A lysine on one of the target's helices forms a salt bridge with the starting nanobody, amid a surface rich in alanine, glycine and threonine. The target is an antibiotic biosynthesis monooxygenase from Actinomycetes.

Target sequence: MTFIQIVEMRSRNIDELRALYERWEQATEGTATLRRSILTQNRNDPHQVTIIAFFDSYEAAMQNSRLPETTALAGKAAALAEGPLAFHDLDVLDEHPGTTRVSP

Starting nanobody: QVQLQESGGGLVQAGGSLRLSCAASGSTSSLNFMGWYRQAPGKQRELVAVIFGSESAYADSVKGRFTISRDNAKNTVYLQMDSLRPEDTAVYYCNAGISALSRDQYWGQGTQVTVSS

Numbering runs sequentially along each chain, without an antibody scheme. All structures and effects on binding here are computed from a model of the interface, not measured. Each step makes replacements in the incumbent, the best binder so far.

## Step 1: N32Q and E55K

Binder N32 in CDR1 grazes target R66 and T71, while E55 in CDR2 makes the salt bridge to target K76. Are N32Q and E55K predicted to weaken the interaction?

Yes, it weakens, and the model cannot place the variant reliably. Turning an attraction into a lysine facing a lysine is a plausible cause, though the paired change leaves that unproven.

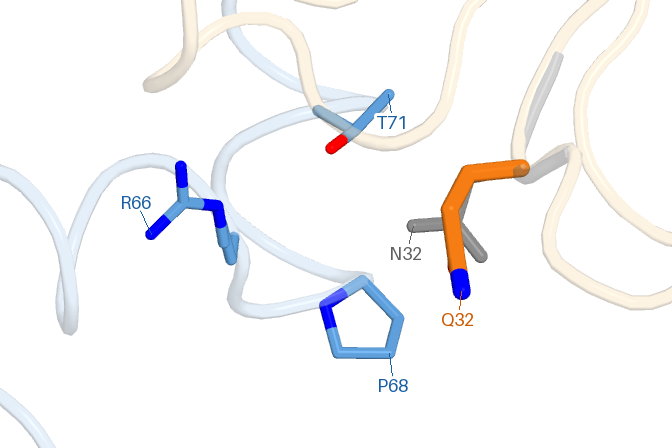
N32Q, laid onto the earlier pose near target R66 and T71, with the old side chain gray, the new one orange and target residues blue. These views use one predicted model apiece and draw its polar contacts as dashes; the text counts only contacts that most of the models share.

## Step 2: F52D

Binder F52 in CDR2 rests on target helix residues A72, G75 and K76. Before F52D goes on an order sheet, is it expected to hurt binding?

Yes, predicted binding suffers, and no dependable pose emerges. Glycine leaves a flat patch that a ring can cover, whereas a small, charged aspartate probably covers it poorly, even with a lysine nearby.

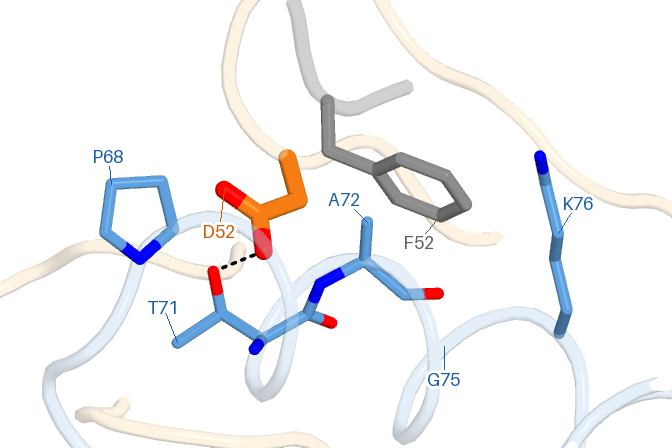
F52D beside target A72, G75 and K76.

## Step 3: A57Y and Y58T

In CDR2, binder A57 lies against target K76, and Y58 brushes target A79. Is the A57Y, Y58T variant predicted to be the better binder?

No, it is predicted worse, and its placement is uncertain. Tyrosine may crowd the lysine, or threonine may unsettle CDR2; the step cannot separate them.

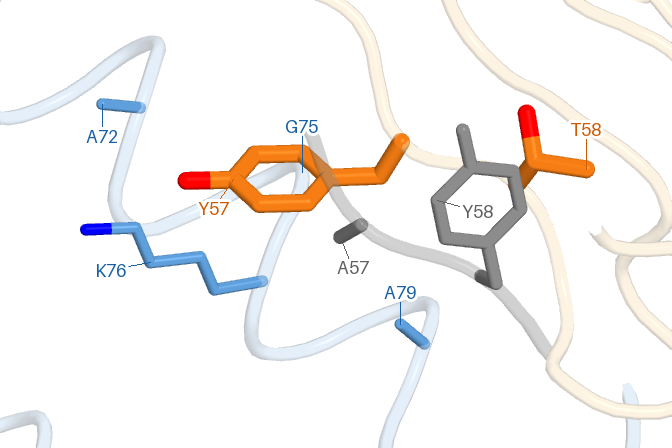
A57Y and Y58T near target K76 and A79.

## Step 4: L101F

Binder L101 in CDR3 leans on target M62. True or false: L101F changes predicted binding very little.

False; it improves, and this variant becomes the incumbent. F101 contacts target Q5, V7, S65, T70, A74 and F87, with a backbone hydrogen bond to Q5. Binder R103 also gains a hydrogen bond to the target F87 backbone. The larger ring seems to fill a partly hydrophobic pocket between helix and strands.

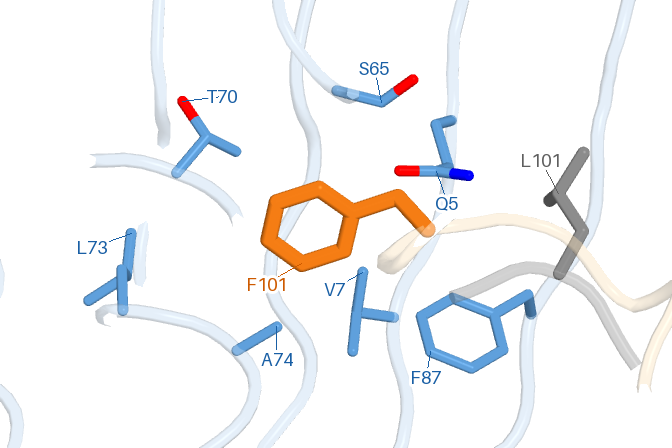
L101F among target Q5, V7, T70, A74 and F87, with the old binder laid onto the new pose.

## Step 5: F52Y

Binder F52 now covers target T71, A72 and G75. Does F52Y weaken the modelled interaction?

No, it is essentially unaffected, and the incumbent stays. Tyrosine covers the same residues, suggesting that the ring matters and the hydroxyl adds little. Elsewhere, binder F101 reaches target L73, while R103 loses its bond to target F87.

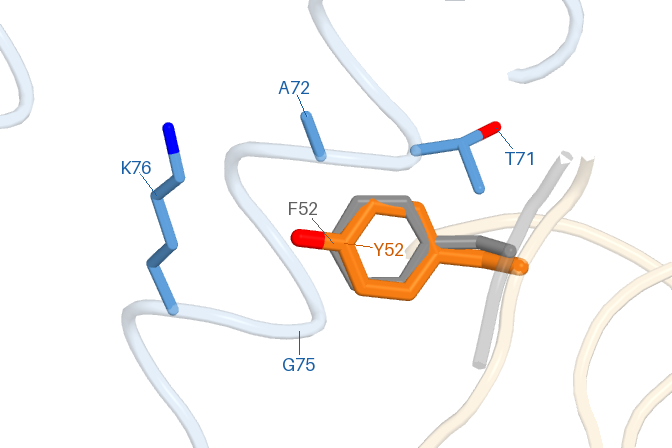
F52Y over target T71, A72 and G75.

## Step 6: S102T and R103N

In CDR3, binder S102 skims target Q5 and F87, and R103 hydrogen-bonds to the F87 backbone. Would you expect S102T with R103N to hurt binding?

No, the pair is predicted to help, and both are kept. T102 meets target M62, and N103 lies against F87. Binder A100 gains a backbone-to-backbone hydrogen bond with target S65, although F101 loses its bond to Q5. The loop may seat better overall, but neither replacement can claim sole credit.

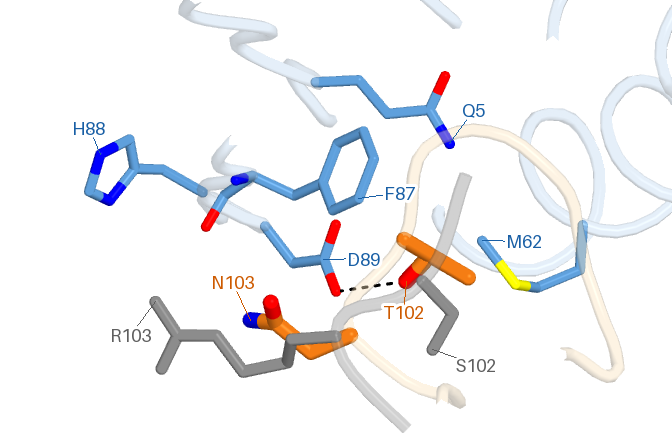
S102T and R103N near target M62 and F87.

## Step 7: F101V

Binder F101 now nestles among target V7, T70, L73, A74, L85 and F87. Is F101V predicted to give the better binder?

No, it is predicted worse. Valine touches target S65 and bonds through its backbone to Q5, but gives up the ring's packing, and binder A100 loses its hydrogen bonds to S65. Hydrophobicity without enough reach appears insufficient.

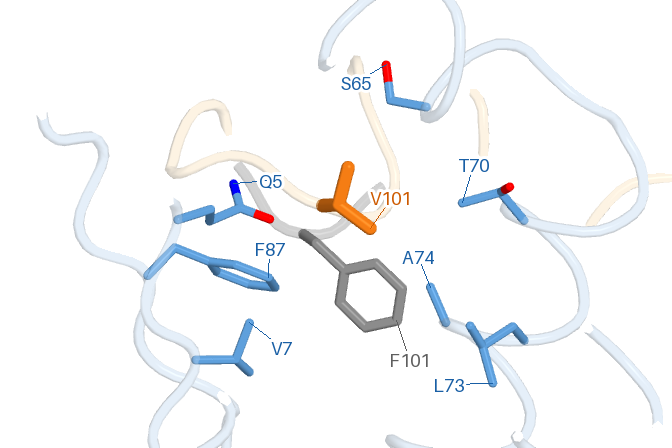
F101V among target Q5, S65, A74 and F87.

## Step 8: N32D and F101N

Binder N32 lightly touches target R66 and T71, and F101 occupies the pocket beside target F87. True or false: N32D with F101N makes little difference to predicted binding.

False; it deteriorates. D32 only grazes T71, N101 hardly reaches Q5, S65 and F87, and binder A100 again loses its bonds to S65. A small polar residue in the pocket is the likelier cause, though N32D may contribute.

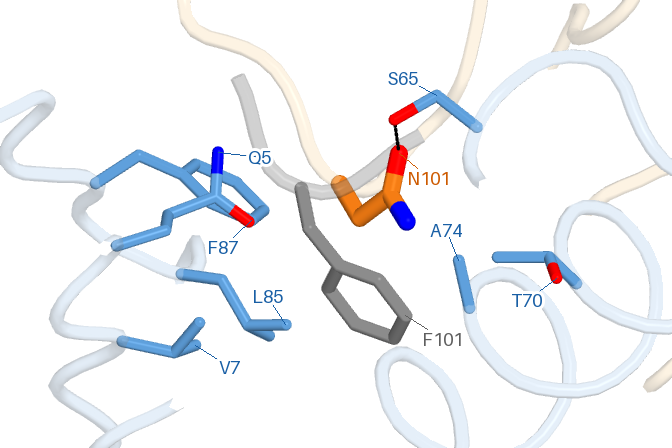
F101N near target Q5, S65 and F87.

## Step 9: A100D

Binder A100 fits against target S65 and T70, with its backbone hydrogen-bonded to S65. Is A100D predicted to weaken the interaction?

Yes, severely, leaving no trustworthy pose. Aspartate could make the same backbone bonds, so the likely trouble is its extra bulk and charge pressed against the helix.

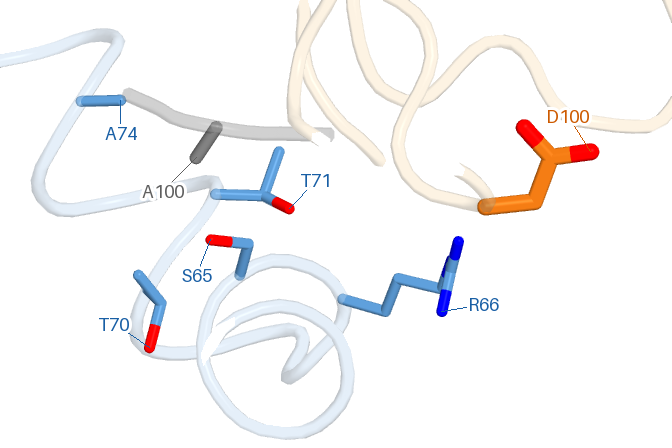
A100D, laid onto the earlier pose beside target S65 and T70.

## Step 10: F52H and T102A

Binder F52 spans target T71, A72, G75 and K76, and T102 touches target M62. Before ordering F52H with T102A, should you expect binding to suffer?

Yes, predicted binding falls sharply, and the model finds no convincing placement. Histidine's smaller, more polar ring may suit the helix poorly, while alanine offers M62 less surface. Either or both could be responsible.

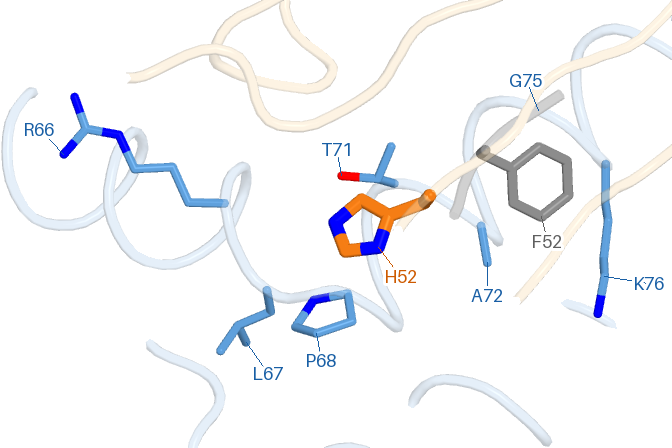
F52H near target T71, A72, G75 and K76.

## Step 11: S99H

Binder S99 in CDR3 makes only glancing contact with target M62, S65 and R66. Is the S99H variant predicted to be the better binder?

Yes, and it takes over as incumbent. Histidine packs against those same residues, probably bridging a gap that serine leaves open. Binder N103 gains a hydrogen bond to the target F87 backbone, while binder R45 and W107 lose contact with target P84.

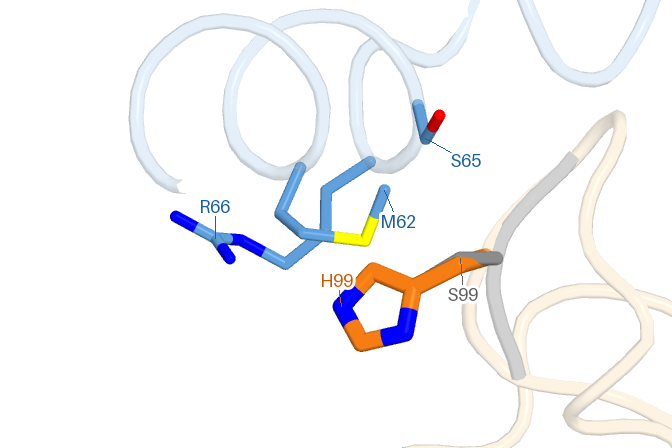
S99H beside target M62, S65 and R66.

## Step 12: Y58A and N103M

Binder Y58 brushes target A79, while N103 rests on target F87 and bonds to its backbone. True or false: Y58A with N103M leaves predicted binding much the same.

False; it worsens. A58 still brushes A79. M103 keeps the F87 packing and bonds through its backbone to target D89, but its side chain cannot supply asparagine's hydrogen bond. That loss may matter, as may removing the tyrosine from CDR2.

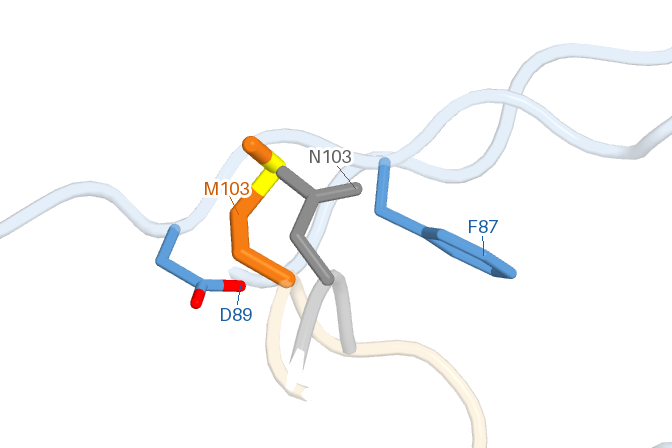
N103M beside target F87 and D89.

## Step 13: N32A and I98V

Binder N32 skims target R66 and T71, and I98 in CDR3 just reaches target S65. Do N32A and I98V weaken the modelled interaction?

No, it tightens, and both replacements carry forward. A32 only grazes T71, and V98 has no consistent contact with the target, so the contacts do not explain the gain.

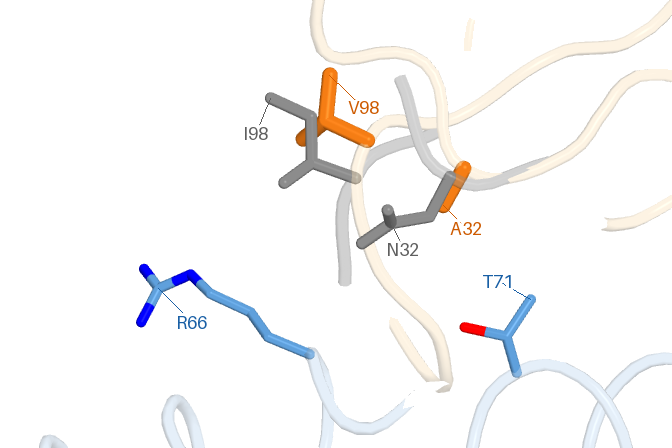
N32A and I98V, with target R66 and T71.

## Step 14: F33Y and A59P

Binder F33 in CDR1 sits on target T71, and A59 in CDR2 lies within faint reach of target A79. Is ordering F33Y with A59P expected to cost binding?

No, predicted binding improves, and both join the incumbent. Y33 and P59 make the same contacts as before, leaving the gain unexplained. Proline might stiffen the backbone, but it is not tested alone.

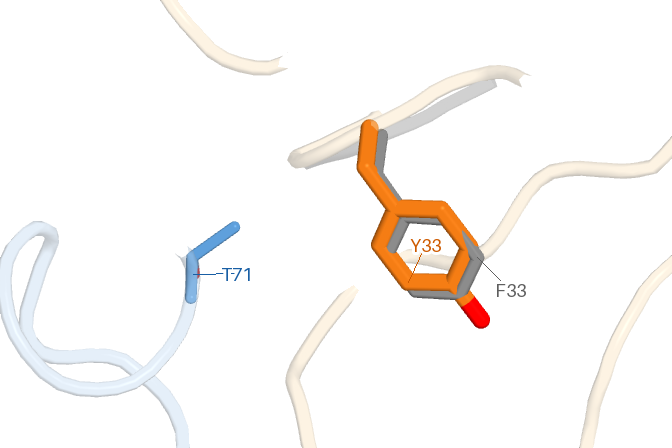
F33Y against target T71.

## Step 15: F101I and T102V

Binder F101 contacts target T70, L73, A74 and F87, with a backbone bond to Q5, while T102 grazes F87. Is the F101I, T102V variant predicted to be the better binder?

No, it is predicted far worse. V102 meets target M62, and I101 retains Q5 and F87 but loses the helix contacts. Binder H99 also loses a hydrogen bond to target S65. As with F101V, a branched side chain seems unable to span the pocket, though T102V may share the blame.

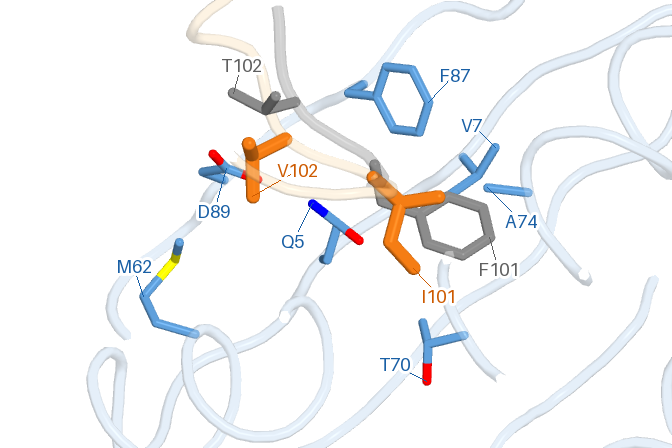
F101I and T102V among target Q5, M62, A74 and F87.

## Step 16: F101N and N103Y

Binder F101 links the target's helix and strands, and N103 packs and hydrogen-bonds at target F87. True or false: F101N with N103Y changes predicted binding very little.

False; it deteriorates greatly. N101 touches F87 and hydrogen-bonds to target D89, while Y103 lies on both. The pocket's helix contacts and the bond from binder 103 to F87 disappear, and the new contacts apparently cannot compensate.

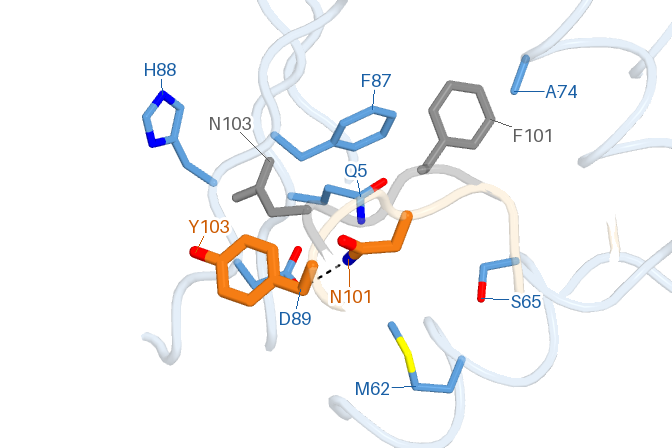
F101N and N103Y near target F87 and D89.

## What this target wants

The best design comes from step 14 and carries N32A, F33Y, A59P, I98V, S99H, L101F, S102T and R103N. Its modelled interface is confident, and it is predicted to bind far better than the start.

Final nanobody: QVQLQESGGGLVQAGGSLRLSCAASGSTSSLAYMGWYRQAPGKQRELVAVIFGSESAYPDSVKGRFTISRDNAKNTVYLQMDSLRPEDTAVYYCNAGVHAFTNDQYWGQGTQVTVSS

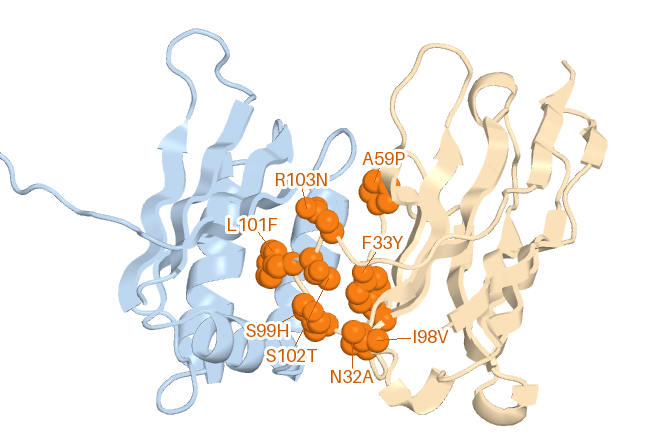
The final complex, with the target pale blue, the binder pale orange and side chains that differ from the start as orange spheres.

In CDR3, the predictions favor phenylalanine at binder 101, spanning target T70, L73, A74 and F87. Beside it they favor a small alanine at 100 against target S65, and histidine at 99 across target M62, S65 and R66. Asparagine at 103 suits the target F87 backbone, though it is only tested alongside other changes.

In CDR2, they favor phenylalanine or tyrosine at 52 over target G75, and support keeping E55 and A57 beside target K76, again on evidence from paired replacements. Binder Y33, Q44, L47 and V50 complete the interface along the target's helix and the loop around P84.

The predictions argue against aspartate at binder 52 or 100 and smaller side chains at 101, and more tentatively against histidine at 52 or a positive charge facing target K76.